# Sequence changes in a minibinder against Kineosporia chorismate mutase

The target is chorismate mutase from Kineosporia.

Target sequence: MVVRAVRGATQVDVDEREHVLERTRELVSEVMEANKLDQDSIISIFFTATQDVASVAPALAARQLGLNEPALICVQEMHVEGAMPMLVRLVAHIETDLARDEIQNRYLRGTDKLRVGVPPIPGVLPGD

Starting binder sequence: HRRLRLFRAVAADFLRERMEEAAEYSDEPTITIPLYISGNFSLDDVRARASAFREAFAELVEEFRRRGDAKGYRLPIRISDQ

The two are predicted to dock like this:
Amino acid sequence: MVVRAVRGATQVDVDEREHVLERTRELVSEVMEANKLDQDSIISIFFTATQDVASVAPALAARQLGLNEPALICVQEMHVEGAMPMLVRLVAHIETDLARDEIQNRYLRGTDKLRVGVPPIPGVLPGD
Amino acid sequence: HRRLRLFRAVAADFLRERMEEAAEYSDEPTITIPLYISGNFSLDDVRARASAFREAFAELVEEFRRRGDAKGYRLPIRISDQ
Repeated sequence: MVVRAVRGATQVDVDEREHVLERTRELVSEVMEANKLDQDSIISIFFTATQDVASVAPALAARQLGLNEPALICVQEMHVEGAMPMLVRLVAHIETDLARDEIQNRYLRGTDKLRVGVPPIPGVLPGD
Repeated sequence: HRRLRLFRAVAADFLRERMEEAAEYSDEPTITIPLYISGNFSLDDVRARASAFREAFAELVEEFRRRGDAKGYRLPIRISDQ
């Protein structure tokens, strides 16, 4: 059993509390279902949000799904001109027997351009 | 305390990724992280995780300073009581 990272992202249409929470719950649910996670296997979920998403902390969405065991952290992304707006990302660190190539990252609502490890655009941020 | 050691390691991994990202866009990046720590934790457990996060950040700031990549990293940590 090892620690691995699972990544995901989504966009919101507007910075309104209930909309942000709904889209973030969708993202968290997709990540958990795709990787067959229960909260006992999750060490932490780190949420990042672009500066134009400020109505609510995305971590509240995970609490609404009943995730009480993992550490839930929210961080604001640094503004980068030309970067994708209205973005919520997460990194979940899990304890798992899954191999690295069995991890299912989930990029929703047009965020598939953020997929790390797919070589379509050289010079974009590296990562796994 | 196994969970706390794991949290420290994963926090360091997360922070490194964010700091590497910031360093690509500035010689003097400023990182502000409004830290919400939520979960089924006692106040002491929240404080321990906040401390682990701050320690990981301080170590990374020193590493990045030695590399000459960054100055002025700041981590405003806020602990949620909810």

Every structure and binding outcome described here comes from computational prediction, not measurement.

## Round 1: A11->M + F14->T + I33->W

When A11->M + F14->T + I33->W is introduced into the starting design, the first baseline, predicted binding declines. In the baseline's helix 1, F14 rests against target F46, T48 and V75, and A11 grazes target F46; I33, in strand 1, meets target V75. The variant cannot be placed reliably, perhaps because it loses an aromatic ring while adding bulk nearby. It is discarded.

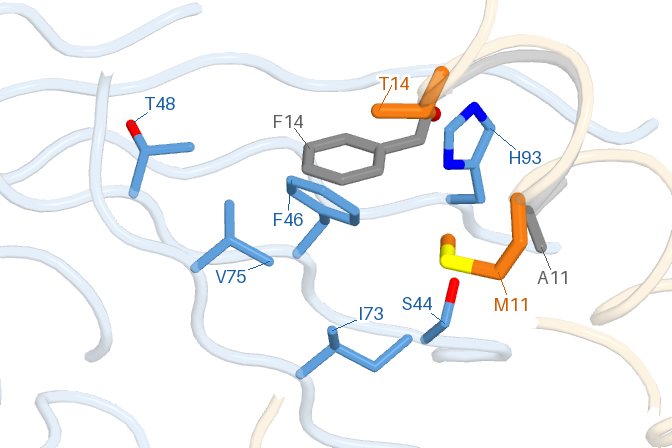
F14->T and A11->M near target F46, T48 and V75, with old side chains gray, new ones orange and target residues blue. These views use one predicted model apiece and draw its polar contacts as dashes; the text counts only contacts that most of the models share.

## Round 2: V10->R + Y25->S + F41->D

Introduced into the binder, V10->R + Y25->S + F41->D lowers predicted affinity and is not kept. Beforehand, V10 lies against target I43, F46 and H93, Y25 against target M78 and V80, and loop residue F41 against target A71. No dependable pose remains. Charged or small polar groups plausibly suit these mostly nonpolar surfaces poorly.

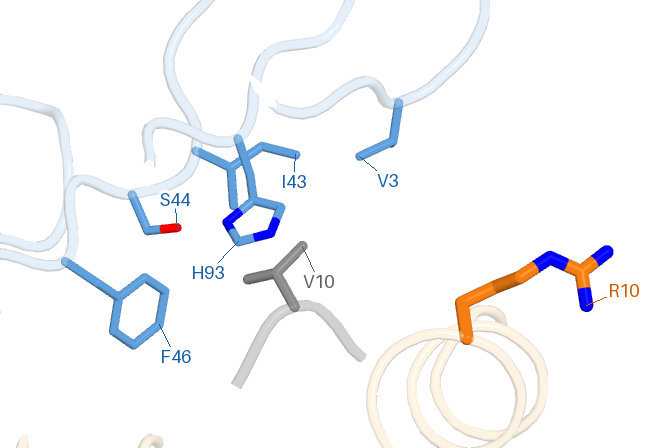
V10->R, laid onto the earlier pose, near target I43, F46 and H93.

## Round 3: F14->V + E21->G

The predicted affinity of the F14->V + E21->G variant comes out behind the baseline, which stays. Its placement is uncertain. Valine probably covers less of target F46, while glycine cannot form E21's salt bridge to target R89 and may loosen helix 1.

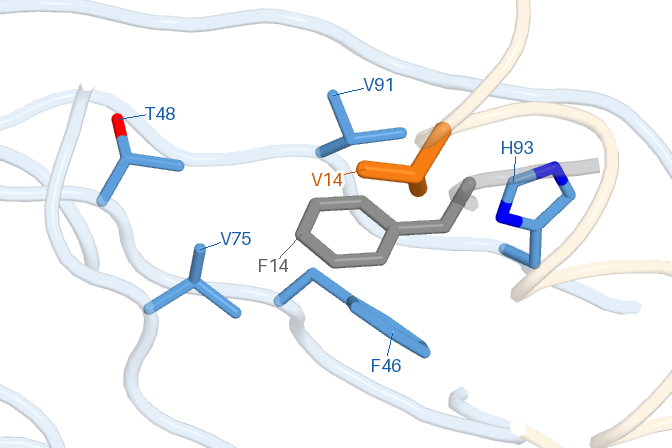
F14->V near target F46, T48 and V75.

## Round 4: V10->I + F14->V

When V10->I + F14->V enters the baseline, modelled binding weakens, and the pair is dropped. Both original side chains meet target F46, and the variant has no trustworthy pose. The extra carbon at binder position 10 apparently cannot make up for the missing ring.

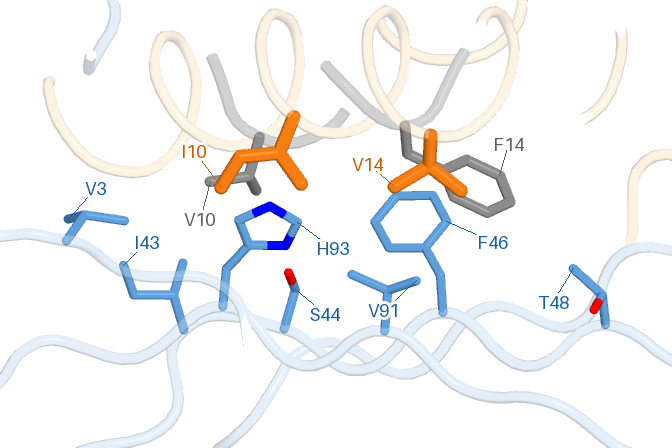
V10->I and F14->V near target I43, F46 and H93.

## Round 5: R2->K + F14->W

Introduced into the binder, R2->K + F14->W roughly conserves predicted affinity, so the baseline stands. K2 keeps the salt bridge to target E95, and W14 still covers target F46 and V75, though not T48, suggesting that another aromatic ring can serve here. Binder Y36 gains backbone pairing with target C74, while the links from D13 to target H93 and from E21 to target R89 disappear.

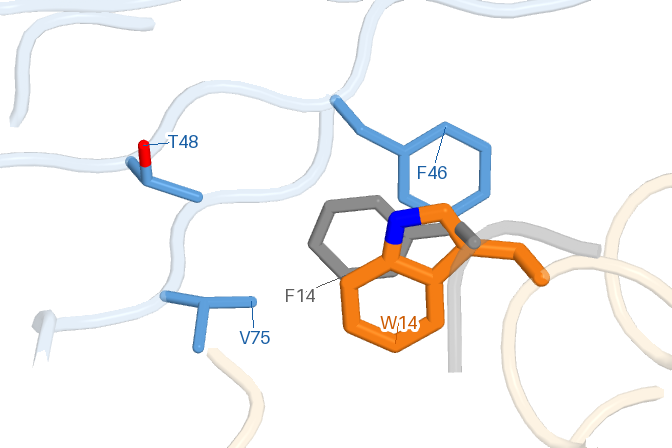
F14->W near target F46, T48 and V75.

## Round 6: F7->T + D13->Y

The computed affinity of the F7->T + D13->Y variant falls behind the baseline, and neither change is kept. In helix 1, F7 originally contacts target A71 and I73, and D13 hydrogen-bonds to target H93. Losing either interaction could matter, but the variant's position is too uncertain to tell.

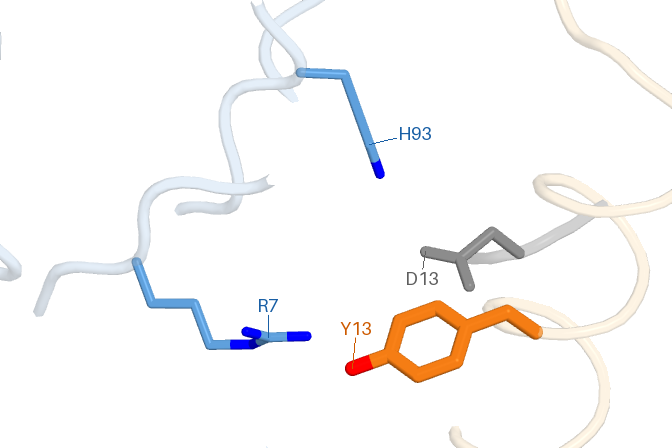
D13->Y, laid onto the earlier pose, near target R7 and H93.

## Round 7: Y36->L + G39->S

When Y36->L + G39->S is introduced, predicted binding improves, and this variant becomes the baseline. In strand 1, Y36 only skims target L72, I73 and C74, whereas L36 sits against C74 and forms a backbone hydrogen bond with it. Loop position 39 stays marginal, although binder N40 gains a hydrogen bond to target R63. Closer strand pairing may explain the gain, but similar pairing brings no net benefit in round 5.

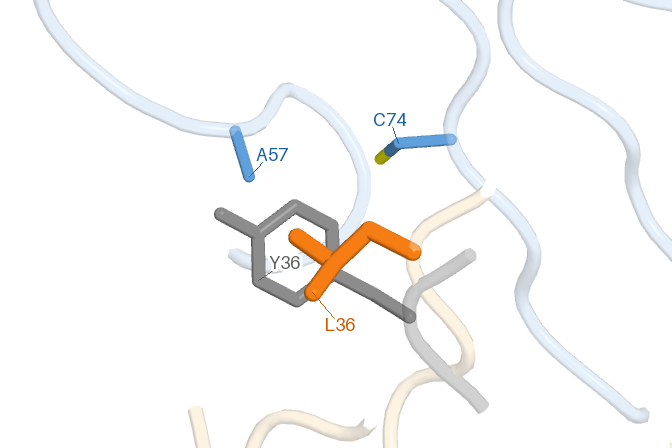
Y36->L near target A57 and C74.

## Round 8: F14->L + E24->P

Introduced into the binder, F14->L + E24->P severely compromises predicted affinity and is rejected. No reliable complex emerges. Leucine lacks the flat ring that F14 presents to target F46. E24 has no lasting target contact, but proline there could distort helix 1.

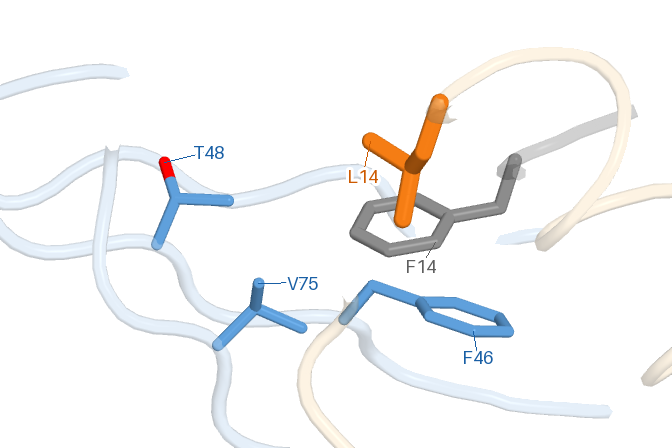
F14->L, laid onto the earlier pose, near target F46, T48 and V75.

## Round 9: R3->N + F14->M

The predicted affinity of the R3->N + F14->M variant comes out far behind the baseline, which is retained. The pose is unresolved. Asparagine may be too short to reproduce R3's hydrogen bonds to the backbone of target D40 and I42, and flexible methionine may replace the F14 ring poorly.

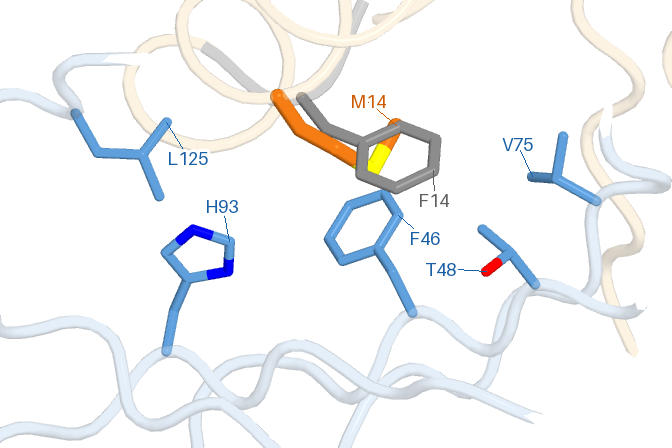
F14->M, laid onto the earlier pose, near target F46, T48 and V75.

## Round 10: A22->I + L36->V

When A22->I + L36->V is introduced, modelled binding holds about steady, and the baseline is unchanged. In helix 1, I22 turns a glancing contact with target M78 into packing. V36 keeps the backbone hydrogen bond to target C74 but loses the packing there, so the effects may offset each other.

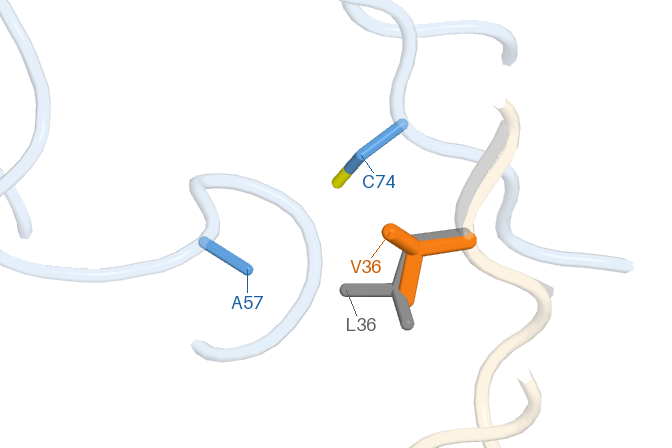
L36->V near target A57 and C74.

## Round 11: V10->T + P34->N

Introduced into the binder, V10->T + P34->N improves predicted affinity, and both changes are carried forward. V10 at this stage packs only against target H93. T10 also reaches target I43 and F46 and hydrogen-bonds to target S44, suggesting that a valine-sized residue with a hydroxyl suits this site. Position 34 touches the target only lightly before and after, but removing proline restores a backbone NH and may help strand 1. Either change could be responsible.

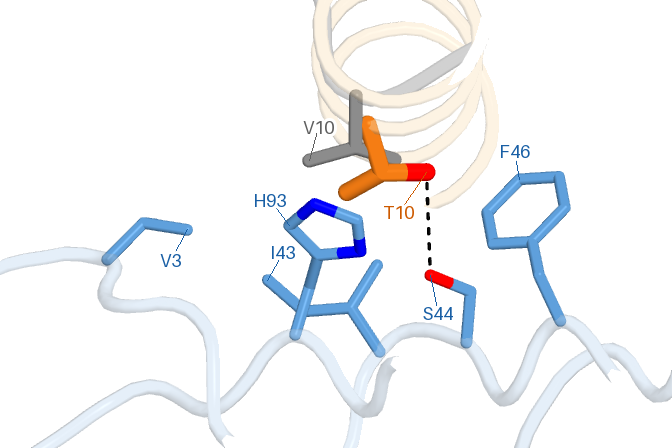
V10->T near target I43, S44, F46 and H93.

## Round 12: R3->Y + R18->P

The computed affinity of the R3->Y + R18->P variant trails the baseline by a wide margin, and it is discarded. No credible pose is found. Tyrosine cannot keep R3's current salt bridge to target E69. Proline removes R18's positive charge from beside target R89, but probably disrupts helix 1.

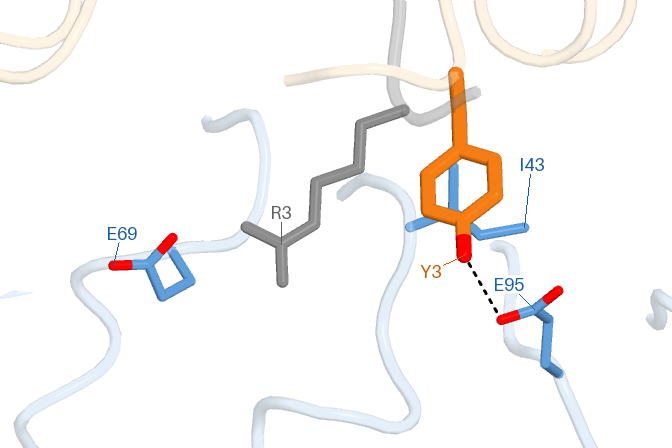
R3->Y near target I43, E69 and E95.

## Round 13: I37->F + R49->I

When I37->F + R49->I enters the baseline, predicted binding declines, and the pair is dropped. Loop position 37, previously without a stable contact, gains a hydrogen bond from its backbone to target R63. Position 49, in helix 2, just brushes target A71 either way, and binder E21 regains its salt bridge to target R89. These contacts do not explain the decline.

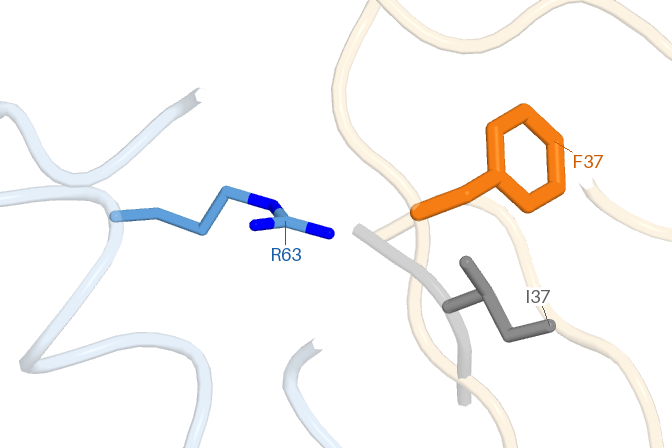
I37->F near target R63, with the old binder laid onto the new pose.

## Round 14: T10->Q + I33->K

Introduced into the binder, T10->Q + I33->K sharply reduces predicted affinity and is not kept. The variant has no well-defined placement. Glutamine may be too long for the site T10 occupies beside target S44 and F46, and lysine puts a charge where I33 meets nonpolar target V75.

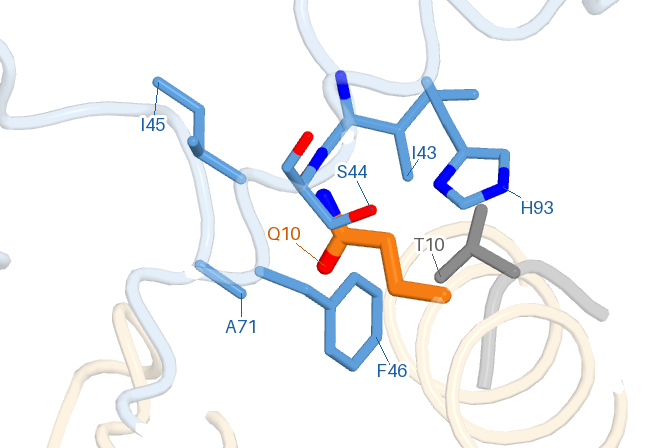
T10->Q, laid onto the earlier pose, near target I43, S44, F46 and H93.

## Round 15: F14->A + E17->D

The predicted affinity of the F14->A + E17->D variant comes out far behind, leaving the baseline in place. Its pose is unreliable. Alanine presumably leaves target F46, T48 and V75 uncovered, and the shorter aspartate may strain E17's salt bridge to target R7.

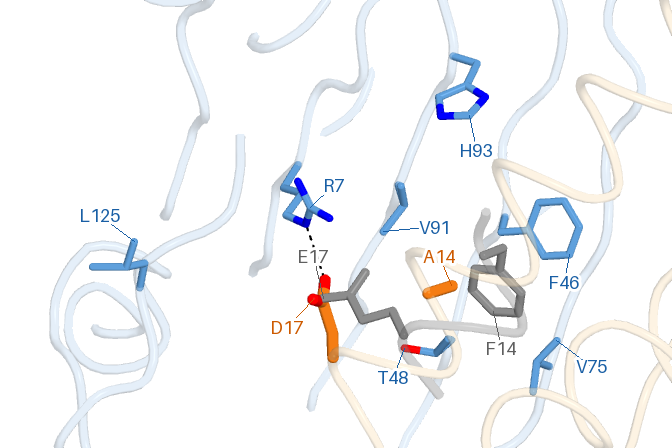
F14->A and E17->D near target R7, F46, T48 and V75.

## Round 16: R18->Y + S38->D

When R18->Y + S38->D is introduced, modelled binding improves, giving a new baseline. R18 sits near the like charge of target R89, whereas neutral Y18 hydrogen-bonds to the backbone of target M78. In the loop, D38 turns a faint contact with target R63 into a salt bridge. Binder S26 and T32 also settle against target M78 and Q76, respectively. Better charge matching is a likely cause, though neither change is tested alone.

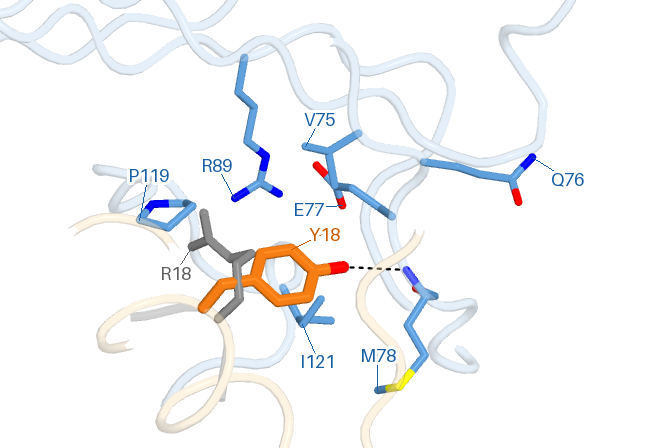
R18->Y near target M78 and R89.

## Round 17: R49->H + S80->A + D81->R

Introduced into the binder, R49->H + S80->A + D81->R raises predicted affinity, and all three changes join the baseline. Position 49 still only grazes target A71, and positions 80 and 81, in strand 2 and the following loop, make no persistent contact before or after. Binder F41 loses its packing against target A71. The contacts leave the improvement unexplained.

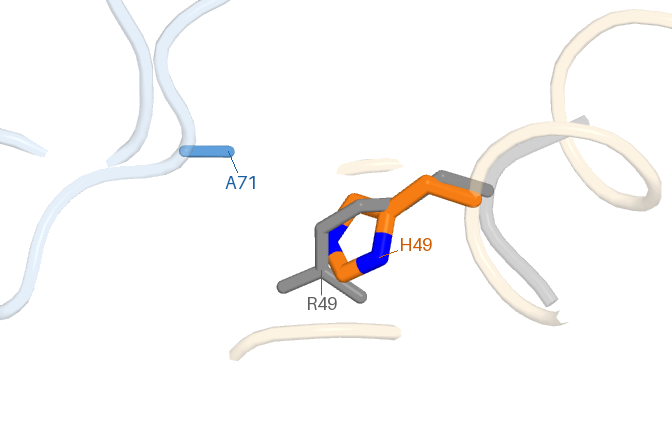
R49->H near target A71.

## Round 18: Y18->M + L35->V

The computed affinity of the Y18->M + L35->V variant comes out behind the baseline, which stays. M18 lies against target V75 but lacks tyrosine's hydrogen bond to target M78. In strand 1, V35 scarcely reaches target I73, where L35 packs. Either loss could account for the result.

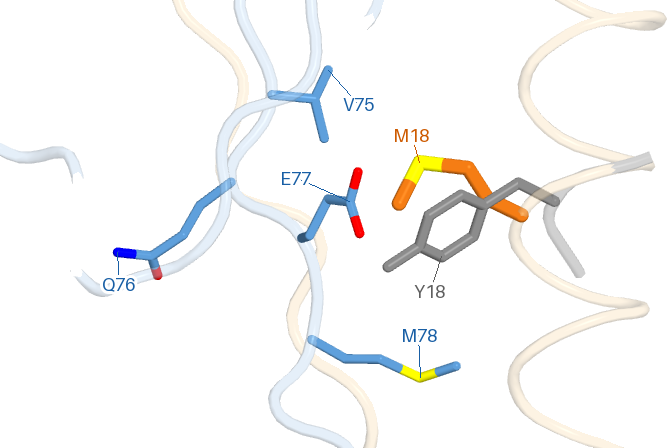
Y18->M near target V75 and M78.

## Round 19: L35->A + F64->L

When L35->A + F64->L is introduced, predicted binding declines, and the pair is rejected. A35 loses contact with target I73, and neighbouring strand contacts rearrange. Position 64, in helix 2, has no stable target contact in either form. Together with round 18, this suggests that position 35 needs leucine's reach, although an effect of F64->L on the binder's fold is possible.

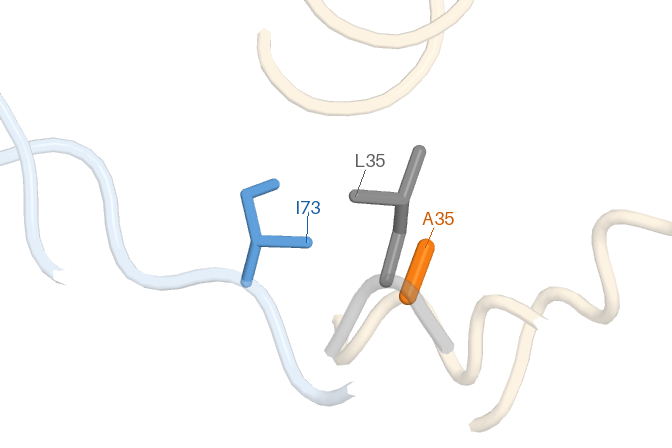
L35->A near target I73.

## The combined changes

The best design is the baseline from round 17, carrying V10->T + R18->Y + P34->N + Y36->L + S38->D + G39->S + R49->H + S80->A + D81->R. It is predicted to bind far better than the starting design, and its interface is modelled with confidence.

Final binder sequence: HRRLRLFRATAADFLREYMEEAAEYSDEPTITINLLIDSNFSLDDVRAHASAFREAFAELVEEFRRRGDAKGYRLPIRIARQ

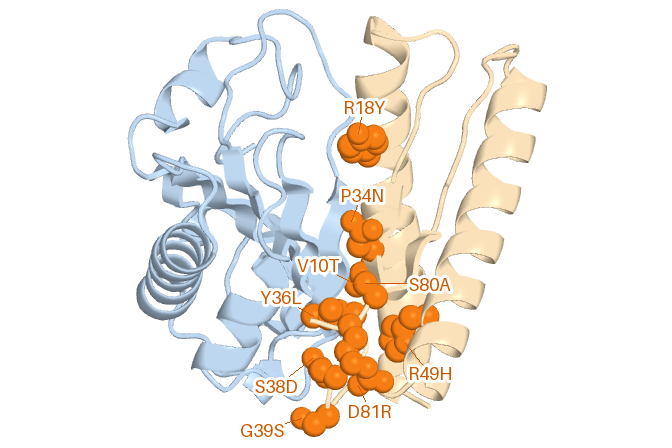
The final complex, with the target pale blue, the binder pale orange and side chains that differ from the start as orange spheres.

## What the predictions favor

The predictions favor a helix and a strand that together cover target I43, F46, I73 and V75. On the binder's helix, that means F7, an aromatic ring at position 14 and a compact residue at 10, where threonine can also bond to target S44. Every variant with a nonaromatic residue at 14 fares worse, though each carries another change too. On the strand, hydrophobic I33 and L35 cover target V75 and I73, while the backbones of T32 and N34 pair with target Q76 and C74.

Around this core, the favored binder matches the target's charges: a basic residue at 2 for target E95, and acidic residues at 17 and 38 for target R7 and R63. It keeps arginine at 3, near target I42 and E69, and has tyrosine at 18 to bond to the backbone of target M78.

Because the changes come in groups, the cautions are inferences. The predictions argue against shrinking binder positions 7, 14 or 35, putting long polar side chains at 10 or 33, placing positive charge beside target R89, and introducing proline or glycine into helix 1.